# Designing a minibinder for a bacterial CGGC domain protein

Target, a bacterial CGGC domain protein: MSKLVVVIQCDIVTKRCSGYACMNTFVNRKDTFADYPPDTRFLMMTCGCCCGAGLSAKLENLAKKLKKYGDAKENVTIHFASCIVSDSYHRPPCPFRNYMAQIIERKGYPLVHGTYISRMTEEKRKQGTYHAL

Starting binder: SRKERIEKLIKKFFKELEKINPEKAELYKQIFEYYKWLLKRYRNVDEVLEWFREMMRNVNPEKVDKFIKEVQ

Structure prediction before any mutation:
Amino acid sequence: MSKLVVVIQCDIVTKRCSGYACMNTFVNRKDTFADYPPDTRFLMMTCGCCCGAGLSAKLENLAKKLKKYGDAKENVTIHFASCIVSDSYHRPPCPFRNYMAQIIERKGYPLVHGTYISRMTEEKRKQGTYHAL
Amino acid sequence: SRKERIEKLIKKFFKELEKINPEKAELYKQIFEYYKWLLKRYRNVDEVLEWFREMMRNVNPEKVDKFIKEVQ
């Protein structure tokens, strides 16, 4: 079974965000997705609620579905969407990102911090004024 | 403005929680900065307050419900 990338978006952000940029960045193998093989699969889900309250249950459901459909947990890599981990135009990172990362680690998934890199954030990083996390 | 008043009240709310739970001071500062940004970003203040209430139910539901009633 091919690799599966799972993107976790902030639940609040998805009330206004379609997720298109995360999907498009993955499809074009840009930014944090550059090294994934062409047959890598893609799944988006939300964090479930602030404080990580829903994330453990969502990851348990994911593990059950992986087993049901003959997938391997070892093929999964989780990305925090850039809305969780990056400051874009003074937006602070999610206050609960460390709690969620601990939940993901305990469930046995590798975690990558970020999806797309915004043009504004890219310019600030090149100038040495911005650091993700 | 209503947004400015609510921002000040949220800041005061977290300063009070910090006195009770000083070990969570850094978390409270990060939550405040996040919600300060949400108040600036989103037009509907009542929607932001509902997200704040939902988030804080896991942290301190008694105090956050009282706070929300006071700002409405």

All structures and binding effects here are computed predictions, so experiments might show something different.

## Around the target's Arg16 and Cys49

Problem 1. Assess whether the Q30E/R41E/Y42F/W51Y variant is likely to gain or lose affinity relative to the starting binder.

Solution. It is predicted to gain affinity and becomes the current lead. On binder helix 2, Glu30 keeps glutamine's contact with target Pro95 and adds a salt bridge to Arg97. Glu41 replaces an unengaged arginine, forming a salt bridge and a backbone hydrogen bond with target Arg16. In the following loop, Phe42 lies against target Ile12, Lys15 and Arg16, where tyrosine meets only Arg16. Tyr51 on helix 3 keeps tryptophan's contact with target Ile12 but not Lys15, and binder Leu38 loses Ile12. Pairing acids with the target's arginines plausibly helps, although no single mutation can be credited.

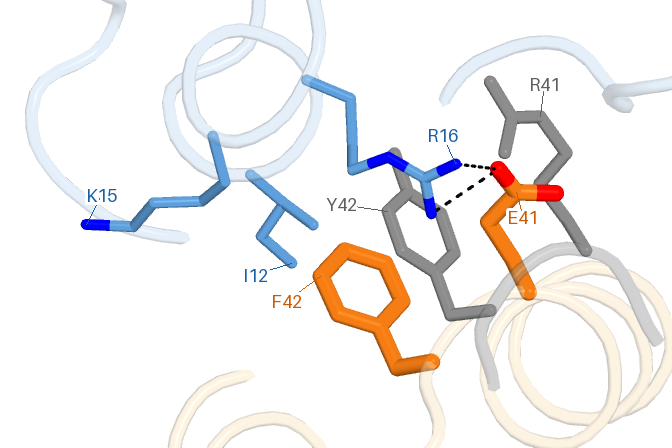
Y42F and R41E beside target Ile12, Lys15 and Arg16, with old side chains gray, new ones orange and target residues blue. Throughout, dashed lines are the polar contacts of just the one model drawn; only those that persist from model to model count as bonds in the text.

Problem 2. Could E54Q/V64G weaken the interaction with the target?

Solution. Unlikely; it is predicted to strengthen it, and this variant becomes the current lead. Gln54 on binder helix 3 rests against target Cys49 as glutamate does, but without the charge. Position 64, on helix 4, has no lasting target contact before or after. Elsewhere, binder Leu38 regains target Ile12 and binder Val59 reaches target Phe96, so the benefit may come indirectly from better hydrophobic packing.

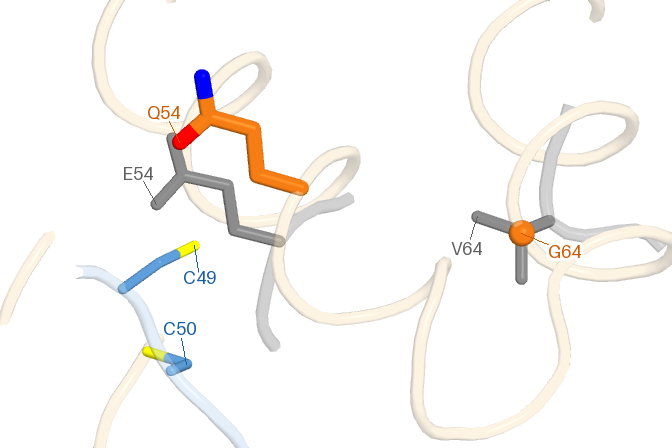
E54Q and V64G, shown with target Cys49 and Cys50.

## The target's proline-rich loop and Ile12

Problem 3. Up, down, or flat: predicted binding after E30W/F42D?

Solution. Far down, so the current lead stays. The variant cannot be placed reliably on the target, leaving only the old contacts as a guide. Tryptophan cannot reproduce binder Glu30's salt bridge to target Arg97, and a short, charged aspartate seems a poor substitute for the binder's Phe42 ring against target Ile12. Either loss could matter.

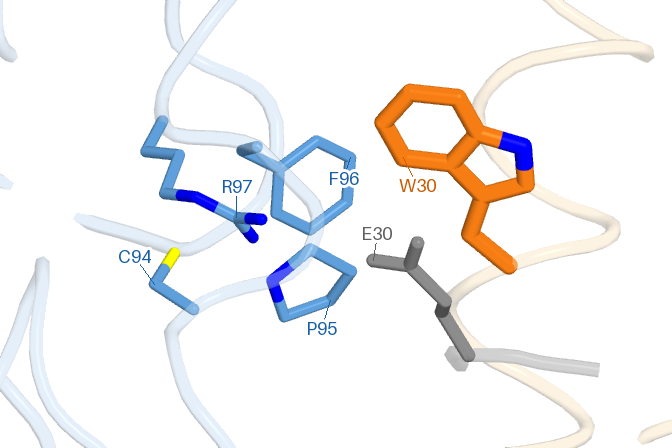
E30W beside target Cys94, Pro95, Phe96 and Arg97.

Problem 4. Assess whether the Y34L/L38Y variant is likely to gain or lose affinity.

Solution. It is predicted to lose a great deal and is set aside. In the current lead, Tyr34 on helix 2 lies along target Pro92, Pro93, Cys94 and Pro95, while Leu38, a turn later, meets target Ile12. The variant's own arrangement is uncertain. Aromatic rings stack well on prolines, so leucine may cover this loop less effectively, and tyrosine may be too bulky at 38.

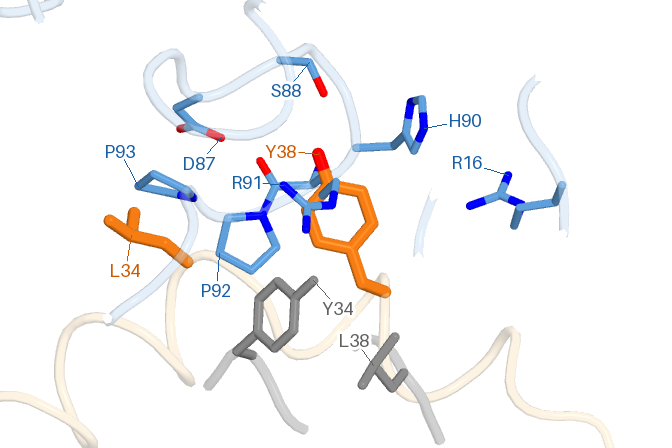
Y34L and L38Y laid onto the earlier design's pose, with target residues including Arg16, Arg91, Pro92 and Pro93.

Problem 5. Could E30K/N58V weaken the interaction with the target?

Solution. Yes, weaker binding is predicted, and neither mutation is kept. Binder Lys30 loses the salt bridge to target Arg97 and only grazes Pro95 and Leu133. On helix 3, Val58 contacts target Cys51 as asparagine does, but neighboring Val59 loses target Phe96. Reversing the charge near an arginine is a plausible cause, though the valine may contribute.

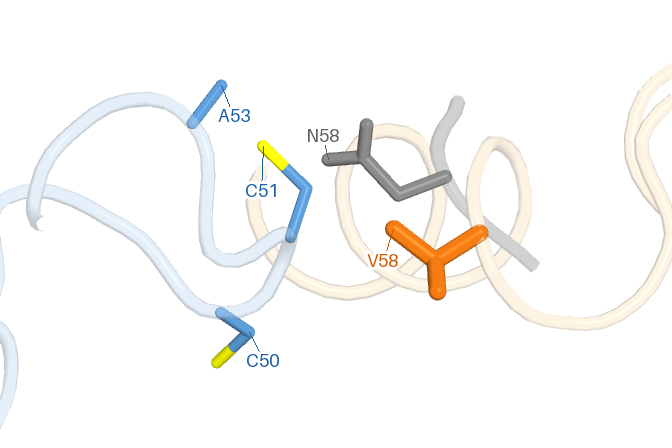
N58V beside target Cys50, Cys51 and Ala53.

Problem 6. Up, down, or flat: predicted binding after I31V/L38A?

Solution. Down, and the current lead is unchanged. Both mutations trim hydrophobic side chains on binder helix 2. Val31 still reaches target Pro95 and Phe96, but Ala38 gives up leucine's contact with target Ile12. Binder Trp37 picks up Ile12, while binder Val59 loses Phe96. The smaller side chains probably fill the interface less completely.

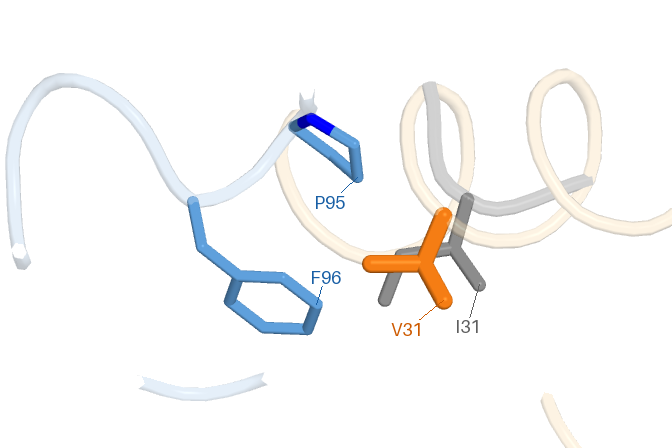
I31V beside target Pro95 and Phe96.

## The target helix bearing Ile12, Lys15 and Arg16

Problem 7. Assess whether the E33Y/E41Q variant is likely to gain or lose affinity.

Solution. A large loss is predicted, so it is dropped. On helix 2 of the current lead, Glu33 only brushes target Pro92, whereas Glu41 pairs with target Arg16. Glutamine is similar in size but lacks the charge for that salt bridge. This may explain the loss, but no dependable bound structure emerges, and an effect of the bulky Tyr33 cannot be excluded.

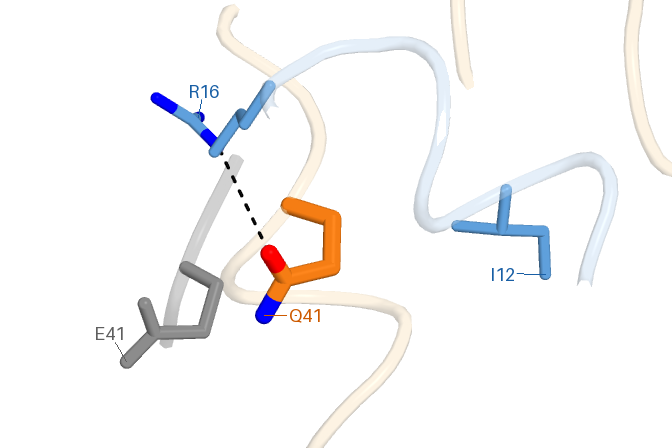
E41Q beside target Ile12 and Arg16.

Problem 8. Could E33L/L38Y/E41A/Y51L weaken the interaction with the target?

Solution. Yes, it is expected to weaken it greatly, and the current lead stands. Binder Ala41 loses the salt bridge and hardly reaches target Arg16. Leu51 keeps target Ile12 but loses Lys15, which Tyr51 touches in the current lead. Leu33 remains marginal to target Pro92, and Tyr38 still meets Ile12. The contacts suggest that a poorer hold on the target's basic residues is costly.

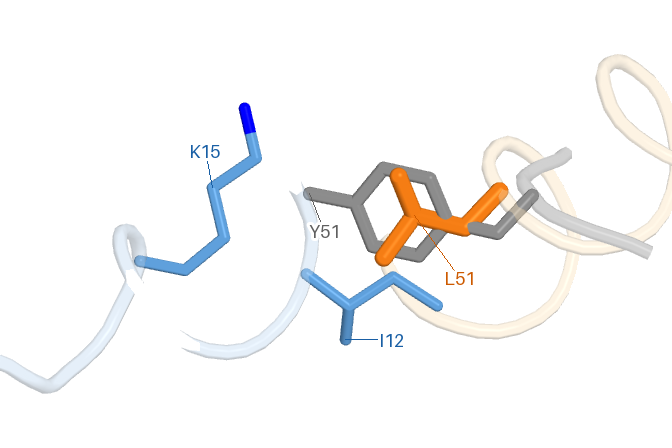
Y51L beside target Ile12 and Lys15.

Problem 9. Up, down, or flat: predicted binding after Y34R/L38F/F42Y/E47Y?

Solution. Sharply down, and nothing carries forward. The modelled placement is too uncertain to supply new contacts. In the binder, Arg34 removes the ring lying along the target's prolines, Phe38 adds bulk near target Ile12, and Tyr42 restores a hydroxyl beside the same residue. Glu47 on helix 3 only skims target Lys15, so it has little contact to lose. The missing ring at 34 is one reasonable suspect, as in Y34L/L38Y.

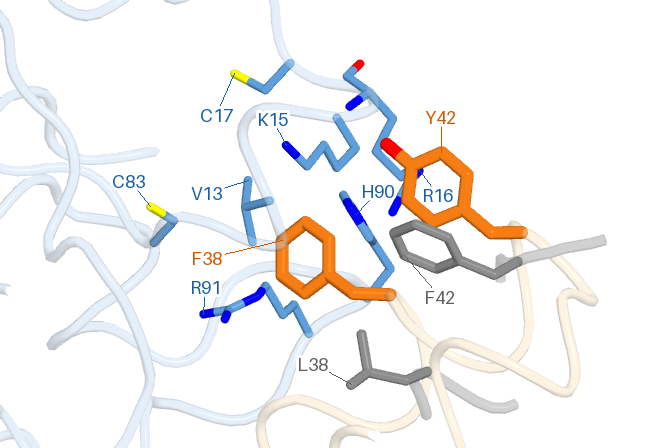
F42Y and L38F laid onto the earlier design's pose, with target residues including Val13, Lys15, Arg16 and Arg91.

## Around the target's Pro95 and Phe96

Problem 10. Assess whether the L27K/I31A variant is likely to gain or lose affinity.

Solution. It is predicted to lose heavily and is not kept. Leu27 and Ile31, a turn apart on binder helix 2, both cover target Pro95 and Phe96. Lys27 disengages, while Ala31 maintains contact with far less surface. Binder Tyr34 also loses target Cys94, binder Phe42 loses target Lys15, and binder Trp37 loses its hydrogen bond to the target's His90 backbone. Thinning this hydrophobic patch appears to unsettle the wider interface.

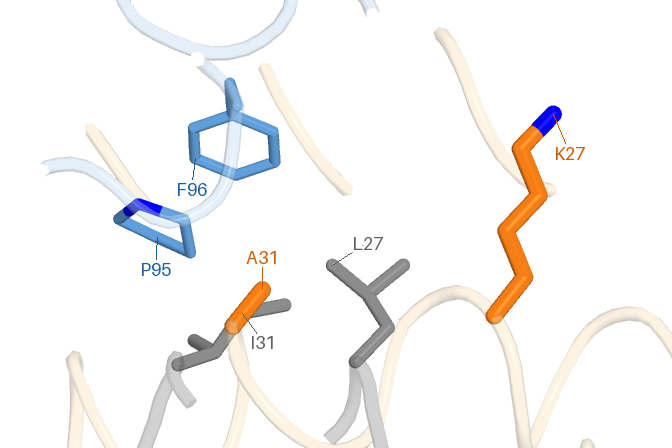
I31A and L27K beside target Pro95 and Phe96.

Problem 11. Could M55I/V59L weaken the interaction with the target?

Solution. Yes, computed binding weakens, so the current lead remains. On binder helix 3, Ile55 retains methionine's contacts with target Cys50 and Phe96, but Leu59 loses valine's contact with Phe96. Both replacements are hydrophobic, which suggests that shape matters here as well as nonpolar character.

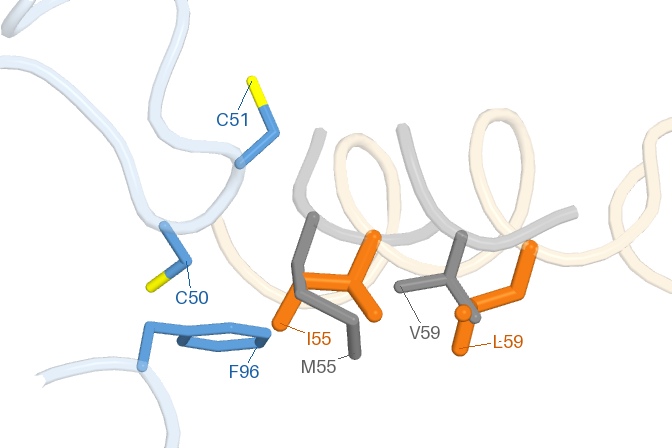
M55I and V59L beside target Cys50, Cys51 and Phe96.

## The binder's aromatic side chains

Problem 12. Up, down, or flat: predicted binding after L9E/E30S/F42Y/Y51Q?

Solution. Far down, and the variant is discarded. Binder Ser30 keeps target Pro95 but forfeits the Arg97 salt bridge. Tyr42 still contacts target Ile12 and gains a hydrogen bond to its backbone, yet loses Lys15 and Arg16. Gln51 likewise keeps Ile12 and loses Lys15. Position 9, on helix 1, stays off the target, although a charge there might disturb the binder's fold. Together these changes seem to outweigh any benefit from the new hydrogen bond.

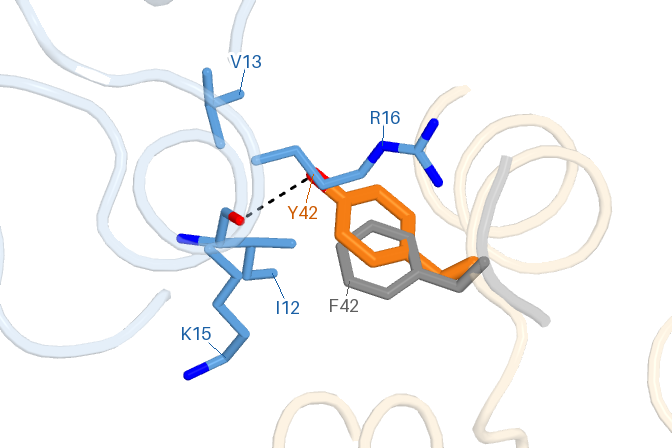
F42Y beside target Ile12, Val13, Lys15 and Arg16.

Problem 13. Assess whether the Y34F/Y51M variant is likely to gain or lose affinity.

Solution. It is expected to lose affinity, so both tyrosines stay. Binder Phe34 keeps target Pro92 and Pro95 but loses Pro93 and Cys94. Met51 reaches target Ile12 and Lys15, just as tyrosine does. The hydroxyl at 34 may help seat the ring along the loop, although removing the ring at 51 could also count.

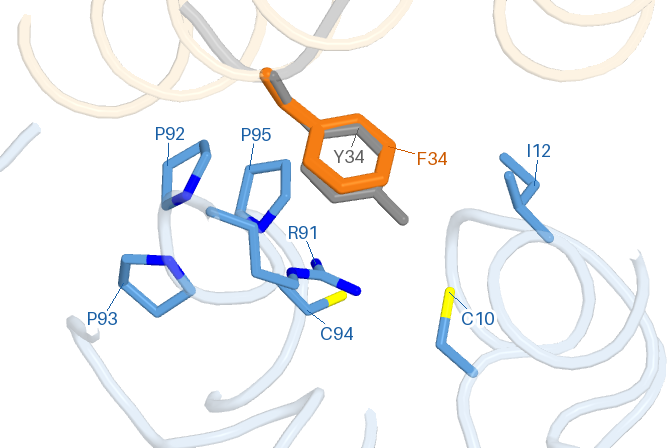
Y34F beside target Cys10, Ile12 and the loop from Arg91 to Pro95.

## The target's Cys51 and the binder's periphery

Problem 14. Could I10A/R57K weaken the interaction with the target?

Solution. Unlikely; stronger binding is predicted, and this variant becomes the current lead. Lys57 on binder helix 3 settles against target Cys51, whereas arginine has no lasting contact. Position 10, on helix 1, engages the target in neither form. The slimmer lysine may fit better beside the cysteine loop, but Ala10 could also act through the binder's fold.

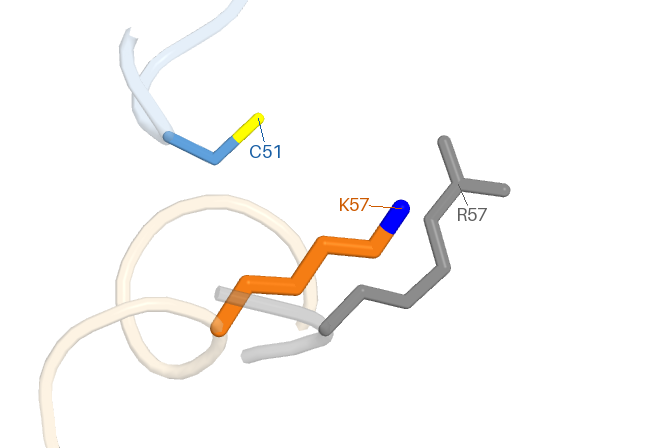
R57K beside target Cys51.

Problem 15. Up, down, or flat: predicted binding after I31R/E41F/Y51N/N58Q?

Solution. Steeply down, leaving the current lead in place. The variant has no trustworthy bound arrangement, but each mutation threatens an existing contact. Binder Arg31 brings charge to the target's nonpolar Pro95 and Phe96, Phe41 cannot form a salt bridge with target Arg16, and Asn51 offers target Ile12 little hydrophobic surface. Gln58 may be too long to preserve asparagine's hydrogen bond to the target's Cys51 backbone.

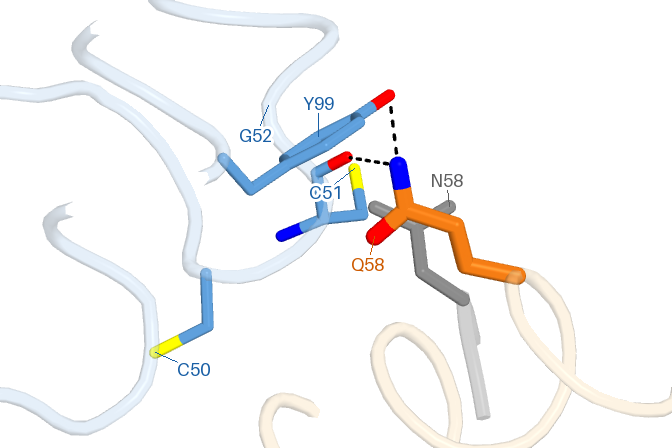
N58Q beside target Cys50, Cys51, Gly52 and Tyr99.

Problem 16. Assess whether the S1G/N60Q variant is likely to gain or lose affinity.

Solution. A large loss is predicted, and neither mutation is adopted. Position 1 is the binder's N-terminus, and position 60 lies in the loop after helix 3. Neither holds a steady contact with the target before or after, so the contacts do not explain this result.

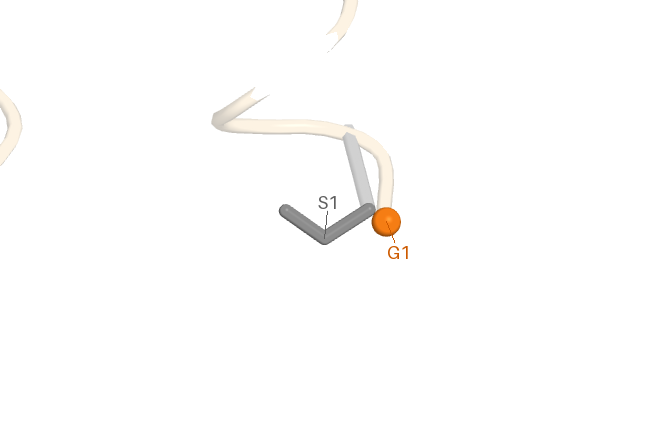
S1G, with no target residue close enough to be drawn.

## The target's His90 and Cys50 loops

Problem 17. Could W37T/M55Y weaken the interaction with the target?

Solution. Yes, it is predicted to weaken it severely, and the current lead is retained. Binder Trp37 lies against target Arg91 and Pro92 and hydrogen-bonds to the His90 backbone, while binder Met55 spans target Cys50 and Phe96. Threonine is probably too short for the first role, and tyrosine may be too rigid for the second. The variant's placement is too doubtful to confirm either idea.

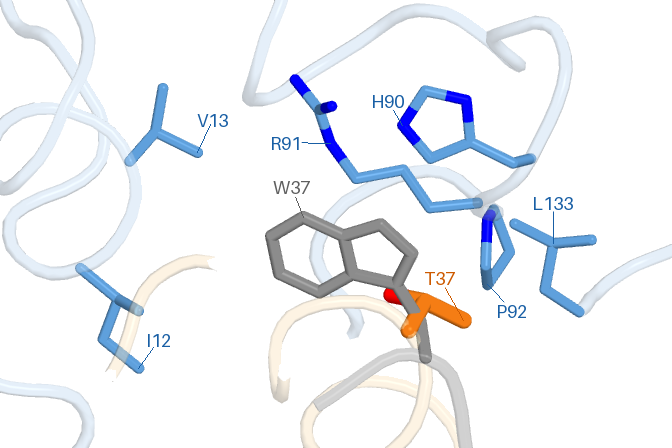
W37T with target residues including Ile12, His90, Arg91 and Pro92.

## The whole interface

The best design comes from Problem 14. It carries I10A/Q30E/R41E/Y42F/W51Y/E54Q/R57K/V64G, has a confidently modelled interface, and is predicted to bind far better than the starting binder.

Final binder: SRKERIEKLAKKFFKELEKINPEKAELYKEIFEYYKWLLKEFRNVDEVLEYFRQMMKNVNPEKGDKFIKEVQ

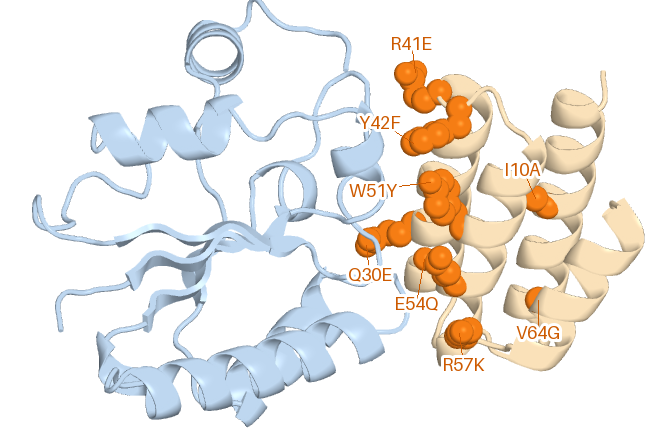
The whole final complex, with the target pale blue, the binder pale orange and side chains that differ from the start as orange spheres.

The predictions favor a binder that covers the target's proline-rich loop with hydrophobic and aromatic side chains. Binder Leu27 and Ile31 meet target Pro95 and Phe96, Tyr34 follows the prolines, and Trp37 reaches from target His90 to Pro92. Binder Met55 and Val59 complete the packing around Phe96. Glutamates at binder positions 30 and 41 pair with target Arg97 and Arg16, respectively, while binder Phe42 and Tyr51 supply rings against target Ile12. Along target Cys50 and Cys51, the favored binder residues are the polar Gln54, Lys57 and Asn58.

Because every variant combines mutations, these preferences are inferences. The predictions disfavor variants that remove either of those glutamates, shrink or charge the hydrophobic patch, replace the favored rings, or exchange binder Leu38 for alanine or an aromatic residue. They also counsel care with conservative swaps and with positions away from the target, since both can accompany a loss of predicted binding.